Reshaping a nanobody against CheW

One aspartate stands out at this site on the Paenibacillus chemotaxis protein CheW. It sits in a strand, where the starting nanobody both leans against it and hydrogen-bonds to it. All structures and binding outcomes here are computed rather than measured, and may be mistaken.

The target sequence: MNEWGEEMTVRRLLPVTDTEEVGIVEFLLGNDLYCTYVQQVREVINTIPVTPVPLAHPYMEGLIQFRGEAIAVIDLAKCFGYPSARRTGQIQGKYIIAEMKNNKAAAFHVHEALRINQFNPAKMNQTIEAVQVQRGFSQRIVQVEGKLLVLLDFEKVIETISAD

The starting nanobody: EVQLVESGGGLVQAGGSLRLFCAASGFTISGFRMAWLRQAPGKRREWVALILTSGNTFYADSVKDRFTISRDNAKNTVSLQMNSLKPEDTAIYFCARNSPSGNALWGQGTQVTVSS

The two are predicted to dock like this:
């Protein structure tokens, strides 16, 4: 169990400035450290029952009902070549509920949600611009507190899945 | 005990190729992301290549399309294939085990010298 608890709202966890700091949510896929932009994240919740969708994209687990919305659940681990967090008889992981364009939301299924952090892309030792496309998904490497993290833009993940 | 040992460094002419190896002992690499870093004289140590537990790889812009990181979990080794070498690639190259907690294990490094 991480420090996020079951139903945690990420409304305004860190100050947002227009010039210097970028907030991130750190999470795990397998044993690898990832992050995404905090401004894209609405909430981190425990998993809830998923309704399968026939003929859905292989990376879509189905739909969940959350706070009056039907939200697509994306198997993010599977997108990047990890065992799915939705495996029979194992810990269920977490859903990162993210704001998408056009007032839509999506749930990203991860193995673990860890913490909120900040970095300043203008500071010399906090960013490394190494972009690589793997499995069709754009990924960036950033360095925060001496750790290398794979930074994902959840909107681009959805765009990649939708373009197929 | 727990250690990483780099090998395969040496002197090579610009445009040449070299393959570095990193042998791990005292732990298995399959559970860890592994990296290559380098340090040129008078410069800070810089990241070169990263391989995740998934097998996904990432490279610094300066070496992209010229260097390839790979791992062999059965042999407990990581390698770095370096092609189209340039004098600015001259450095001591280090293999590192990287963990989510931030603790890194380093080898002693292997010297690569690229002459023009």
């Amino acid at each position: 169990m991480n420090e996020w608890g079951e139903e945690m709202t990420v409304r305004r966890l860190l100050p947002v400035t227009d010039t210097e700091e970028v907030g991130i949510v750190e999470f795990l896929l397998g044993n690898d450290l990832y992050c995404t932009y905090v401004q894209q994240v609405r909430e981190v919740i425990n998993t809830i029952p998923v309704t399968p969708v026939p003929l859905a994209h292989p990376y879509m687990e189905g739909l969940i009902q959350f706070r009056g919305e039907a939200i697509a659940v994306i198997d993010l681990a599977k997108c990047f070549g990890y065992p799915s967090a939705r495996r029979t008889g194992q810990i269920q992981g977490k859903y990162i509920i993210a704001e998408m364009k056009n007032n839509k939301a999506a749930a990203f299924h991860v193995h673990e949600a860890l913490r909120i952090n900040q970095f300043n892309p203008a500071k010399m030792n906090q960013t490394i611009e190494a972009v690589q496309v793997q499995r069709g998904f754009s990924q960036r490497i950033v360095q925060v507190e001496g750790k290398l993290l794979v930074l994902l833009d959840f909107e681009k993940v959805i765009e990649t899945i939708s373009a197929d | 005990e727990v250690q990483l040992v780099e090998s395969g460094g040496g002197l090579v002419q610009a445009g040449g190729s070299l393959r570095l190896f990193c042998a791990a002992s005292g732990f298995t690499i399959s559970g860890f992301r592994m990296a290559w870093l380098r340090q040129a004289p008078g410069k800070r140590r810089e990241w070169v290549a990263l391989i995740l537990t998934s097998g996904n790889t990432f490279y610094a812009d300066s070496v992209k399309d010229r260097f390839t990181i790979s791992r062999d979990n059965a042999k407990n080794t990581v390698s770095l294939q370096m092609n189209s070498l340039k004098p600015e690639d001259t450095a001591i190259y280090f293999c590192a085990r990287n963990s989510p907690s931030g603790n890194a294990l380093w080898g002693q490094g292997t010297q690569v010298t690229v002459s023009s």

Numbering runs sequentially along each chain and follows no antibody scheme. The aspartate is CheW's D32, met by L52, T53 and S54 in the binder's second binding loop, CDR2. The binder's F58 lies across target Q132, Q139, I141 and V150, while R33 in CDR1 reaches the backbone of target L148 and P100 in CDR3 rests on target L28. Each variant is made from the working design, meaning the best so far, and replacements always refer to the binder.

1. Q: Were the binder to carry S54→N, how would it fare against the starting design? A: Far better, by the prediction. In CDR2, serine hydrogen-bonds to target Y82 and, through its backbone, to D32. Asparagine gives up the D32 bond, keeps the bond and packing with Y82, and reaches the backbone of target F80. Its longer amide side chain may bridge this gap better than a short hydroxyl. The pose also shifts, and binder L50 settles against target L148. N54 enters the working design.

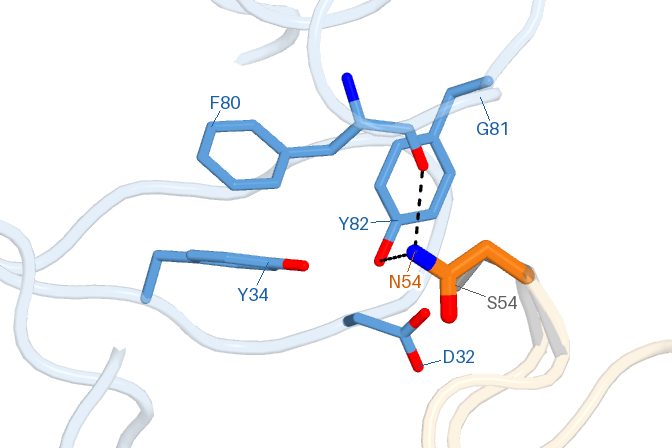
S54→N, with the old side chain in gray, the new one in orange, and target residues including D32, F80 and Y82 in blue. These views use one predicted model apiece and draw its polar contacts as dashes; a bond that most other predictions lack is treated as absent in the text.

2. Q: True or false: L50→Y, T57→P and Y59→F together strengthen binding. A: False; predicted binding gets much weaker. Tyrosine at 50 lies against target L148 as leucine does, and the other CDR2 replacements turn glancing contacts into backbone hydrogen bonds with target Q134 and Q132. However, the pose moves and binder P100 leaves target L28. These contacts do not readily explain so large a drop, and the working design stays unchanged.

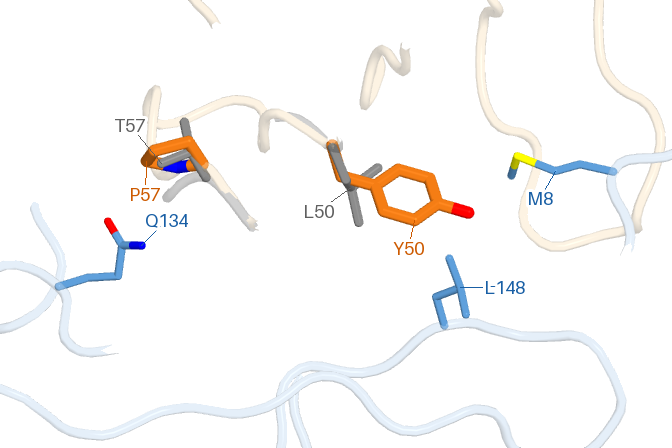
L50→Y and T57→P near target M8, Q134 and L148, with the old binder laid onto the new pose.

3. Q: Is F58→Q harmful or helpful? A: Very harmful, the prediction says. This CDR2 phenylalanine covers target Q132, Q139, I141 and V150. Glutamine hydrogen-bonds to Q139 but keeps only the I141 packing, and a polar bond is probably poor compensation for a broad nonpolar face. Binder D61 also gains packing and a backbone bond with target E129, though this brings like charges close. F58 stays.

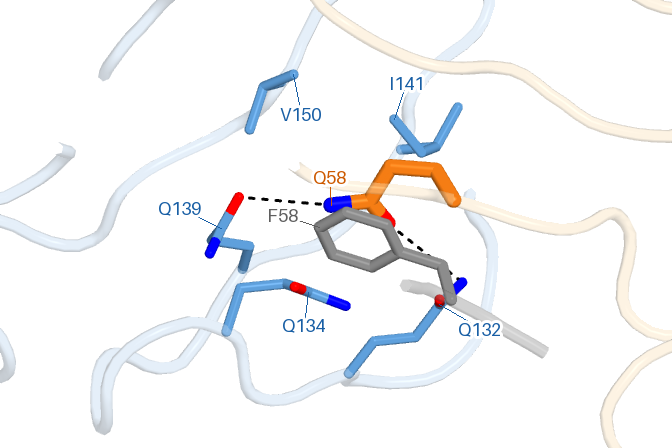
F58→Q among target Q132, Q139, I141 and V150.

4. Q: Claim: a variant with L50→P, L52→P and N56→Y binds about as well as the working design. True or false? A: False; it is predicted to bind far worse. In the working design, these CDR2 leucines rest on target L148, D32 and V150, and N56 bonds to target Q134. The variant cannot be placed reliably, so its contacts are unknown. Proline restricts the backbone and lacks an amide hydrogen, which may distort CDR2, but no replacement is tested alone and none is kept.

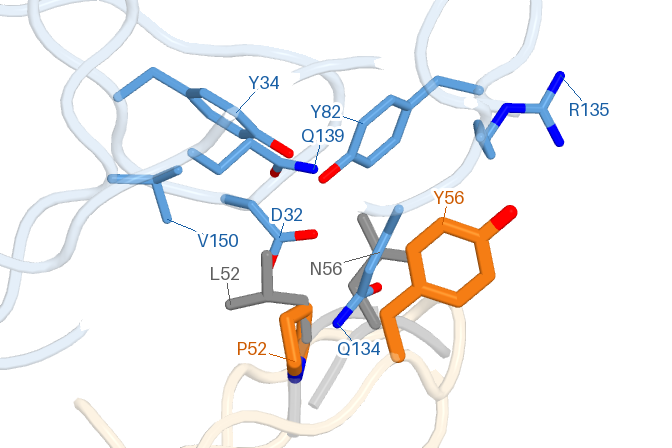
N56→Y and L52→P near target D32, Q134 and V150, with the variant laid onto the earlier design's pose.

5. Q: Briefly: what do G31→S and R33→M do to binding? A: They are predicted to improve it greatly. In CDR1, position 31 keeps its backbone bond to target N31. Position 33 trades arginine's bond to the L148 backbone for methionine's packing against target D32 and L33. Elsewhere, binder L50 meets target I141, and binder N98 now touches L148 and bonds to its backbone. A flexible, uncharged side chain may allow a closer fit, though the credit belongs to the pair. Both are carried forward.

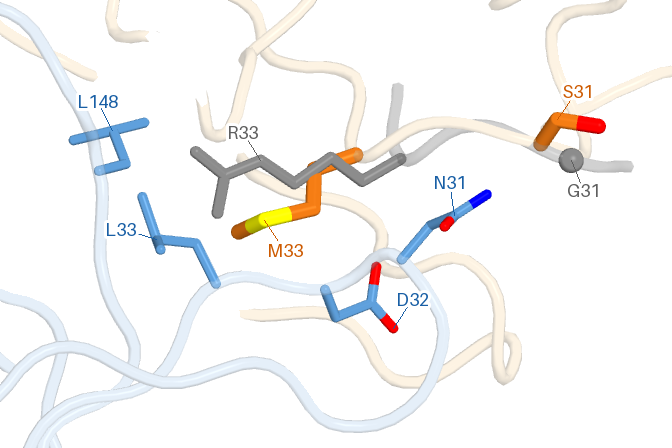
R33→M and G31→S beside target N31, D32, L33 and L148.

6. Q: How would the binder fare with M33→L, relative to the working design? A: It is expected to fare worse. Where methionine lies against target D32 and L33, leucine only grazes D32, and binder P100 loses a backbone bond to target R115. Both side chains are hydrophobic, so the difference may lie in methionine's longer, unbranched shape. M33 stays.

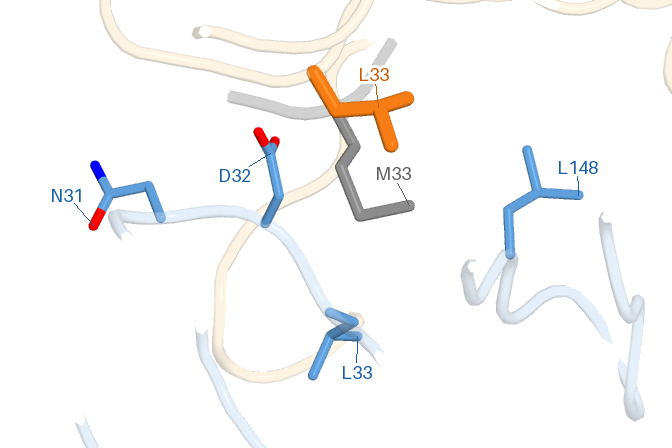
M33→L beside target N31, D32, L33 and L148.

7. Q: True or false: I29→V, N56→F and N98→F together strengthen binding. A: True, modelled binding improves. At 56, a hydrogen bond to target Q132 gives way to a ring nestled among F80, Q134, R135 and Q139. Glutamine and arginine have carbon stems that can support such nonpolar packing. In CDR3, F98 stays against target L148 without asparagine's hydrogen bond, while position 29 in CDR1 has no lasting contact either way. Binder M33, D61 and P100 gain contacts with target L148, E129 and N31 respectively, and P100 loses its bond to R115. The broader packing at 56 is a plausible but unproven cause. All three join the working design.

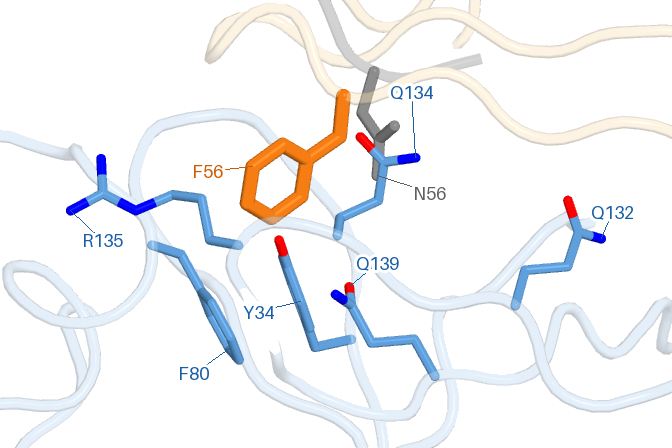
N56→F among target F80, Q132, Q134, R135 and Q139.

8. Q: Claim: the F56→M variant and the working design bind about equally. True or false? A: True, about equally in the prediction. Methionine touches the same target residues as phenylalanine: F80, Q134, R135 and Q139. This suggests that the patch accepts a nonpolar side chain with enough reach, aromatic or not. The working design keeps F56.

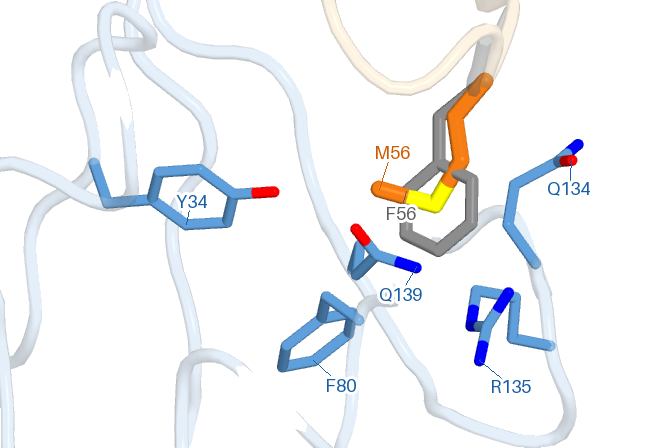
F56→M among target F80, Q134, R135 and Q139.

9. Q: Briefly: Y59→S and binding? A: No appreciable effect is predicted. This CDR2 position bonds to target Q132 through its backbone, which serine can do as well as tyrosine. Binder D61 gains packing with target E129, while binder M33 slips off target D32 and L33 at no evident net cost. Y59 remains.

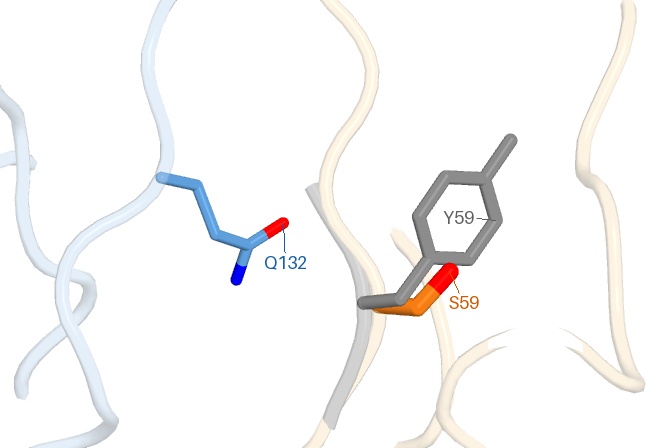
Y59→S next to target Q132.

10. Q: Were the binder to carry F56→I and S101→G, how would it compare with the working design? A: It is predicted to bind worse. Isoleucine keeps target Q134 but loses F80, R135 and Q139, perhaps because it is shorter and branches near the backbone. Position 101 in CDR3 only brushes target R115 and K147 either way, although glycine could loosen the loop. Framework residue R44 also parts from target M124. Either replacement could be responsible, and neither is kept.

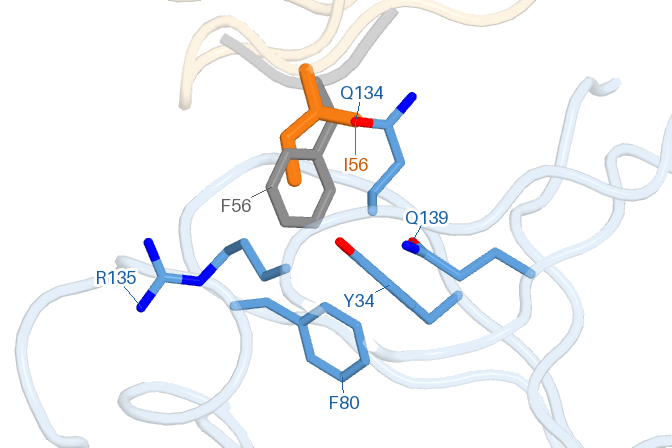
F56→I among target F80, Q134, R135 and Q139.

11. Q: Is G102→E harmful or helpful? A: Neither, by the prediction. This CDR3 glycine skims target L33, G146 and K147, and glutamate finds no consistent partner. The added charge probably sits in solvent, where it matters little. G102 stays.

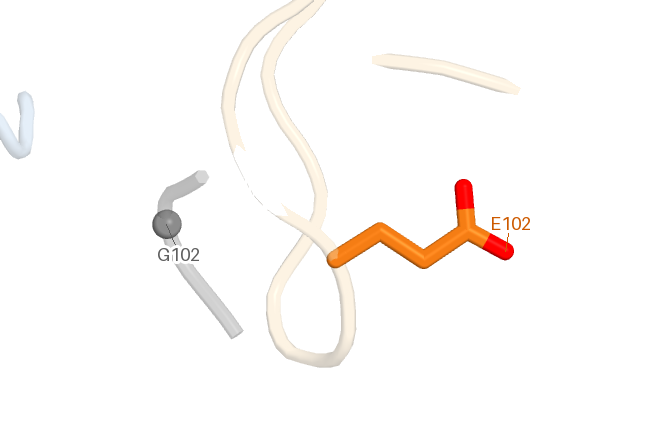
G102→E, with the old binder laid onto the new pose and no target residue close enough to draw.

12. Q: Claim: a variant with L50→I, F58→R and G102→R matches the working design. True or false? A: False; it is expected to bind far worse. Arginine at 58 keeps target Q132, Q139 and I141 and adds a bond to Q139, but loses Q134 and V150. I50 firms up a faint contact with I141, and R102 has no stable partner. Binder R45 and W47 gain backbone bonds to target Q143, and F98 meets target K147, but M33 leaves target D32 and L33, and F56 leaves Q139. A charge on the partly nonpolar patch under 58 is a reasonable suspect, given F58→Q, though it is not isolated here. None is carried forward.

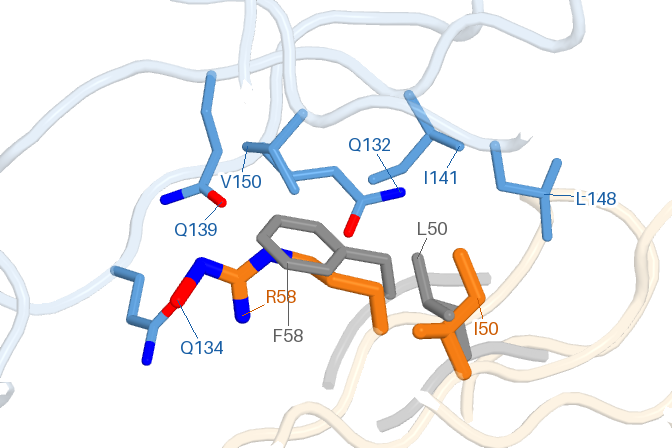
F58→R and L50→I near target Q139, I141, L148 and V150.

13. Q: Briefly: what do M33→R and P100→L do to binding? A: They impair it, as modelled. Arginine still lies along target D32 and L33, but swaps methionine's packing with L148 for a bond to its backbone. In CDR3, leucine keeps proline's contact with target N31 and loses L28. Each replacement gives up a nonpolar contact, so either might account for the decline. The working design is unchanged.

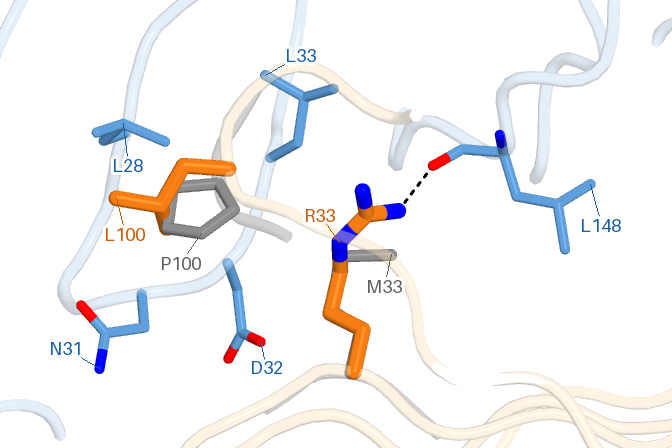
M33→R and P100→L near target L28, N31, D32, L33 and L148.

14. Q: How would a binder with A35→L and S101→G fare against the working design? A: Worse, the prediction suggests. Leucine at 35 in CDR1 presses on target L148, which alanine hardly reaches, and G101 loses serine's faint touch on target R115 and K147. Binder M33 comes away from target D32 and L33, and R44 from target M124. The extra bulk may crowd the interface. However, variant 10 shares S101→G, the lost M124 contact and the decline, so glycine is also suspect. Neither replacement is kept.

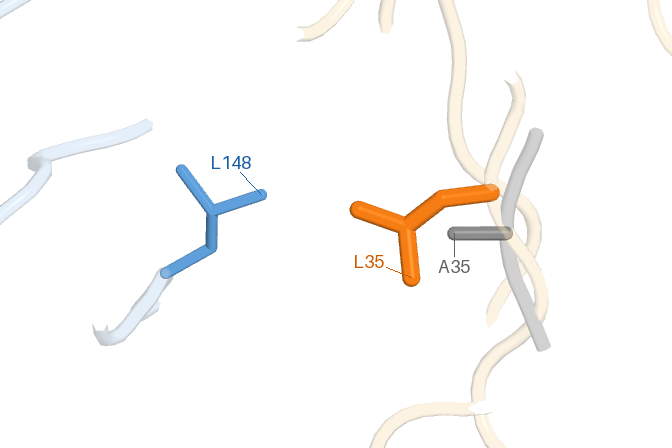
A35→L next to target L148.

15. Q: True or false: S101→T with G102→E strengthens binding. A: False; predicted binding is essentially unchanged. The original CDR3 residues only skirt target L33, R115, G146 and K147, and their replacements make no persistent contact. There seems to be little here to lose, and the working design stands.

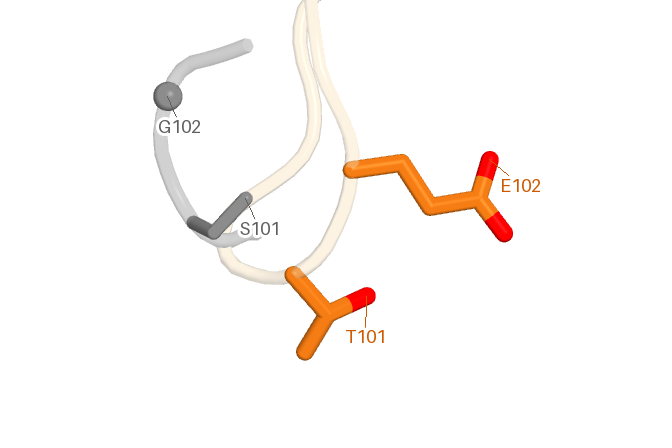
G102→E and S101→T, with the old binder laid onto the new pose and no target residue close enough to draw.

16. Q: Is T57→S with P100→L harmful or helpful? A: Neither, as computed. Serine preserves the backbone bond from 57 to target Q134, and L100 again keeps target N31 while losing L28. That loss looks tolerable, which points toward M33→R as the likelier problem in variant 13. T57 and P100 stay.

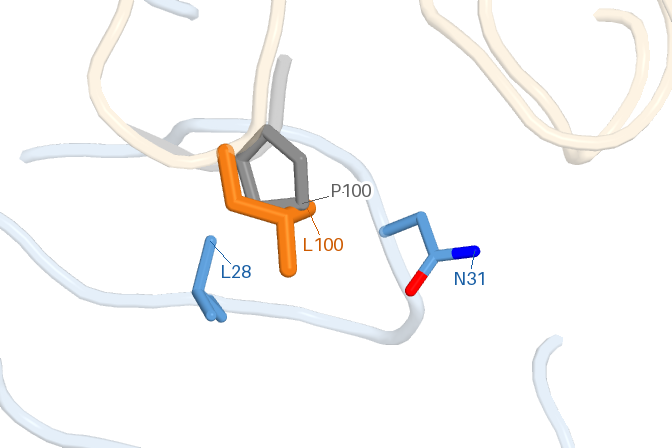
P100→L beside target L28 and N31.

17. Q: Claim: the T57→D variant and the working design bind about equally. True or false? A: True, according to the prediction. Aspartate retains the backbone bond to target Q134 and adds a side-chain bond to it. The cost of drawing a charged group away from water may cancel that gain. T57 is retained.

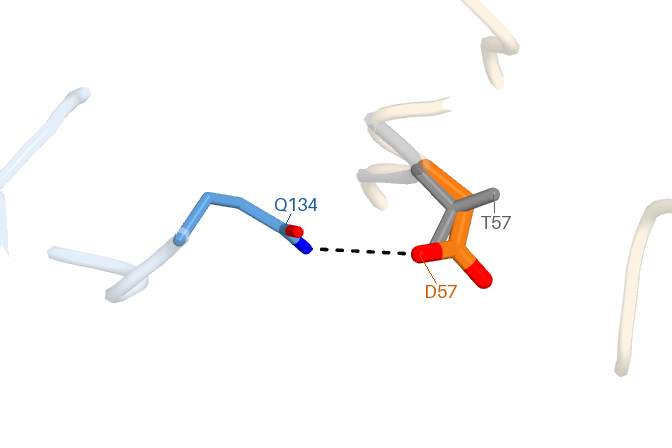
T57→D next to target Q134.

The best design overall is variant 7, which is predicted to bind far better than the start and has a confidently modelled interface. It carries I29→V, G31→S, R33→M, S54→N, N56→F and N98→F.

Its sequence: EVQLVESGGGLVQAGGSLRLFCAASGFTVSSFMMAWLRQAPGKRREWVALILTNGFTFYADSVKDRFTISRDNAKNTVSLQMNSLKPEDTAIYFCARFSPSGNALWGQGTQVTVSS

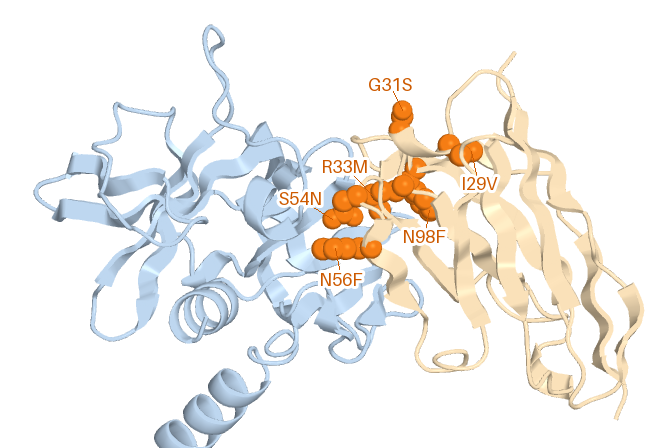
The whole final complex, with CheW in pale blue, the binder in pale orange, and side chains that differ from the start as orange spheres.

What does CheW want from a binder? The predictions favor an interface built around CDR2. At one end, binder L52 and T53 hold target D32, and an amide at 54 links target Y82 with the F80 backbone. At the other, they favor large nonpolar side chains: phenylalanine or methionine at 56 against target F80, Q134, R135 and Q139, and phenylalanine at 58 over target I141 and V150. In CDR1, methionine is preferred to leucine at 33, and probably to arginine. It joins binder W47 and F98 around target L148.

Binder positions 57 and 59 bond through their backbones and accept some variety, while 102 tolerates glutamate. The predictions argue against polar glutamine at 58, even though it adds a hydrogen bond. Less certainly, since these appear only in combinations, they also argue against arginine at 58, prolines in CDR2, isoleucine at 56, extra bulk at 35 and glycine at 101.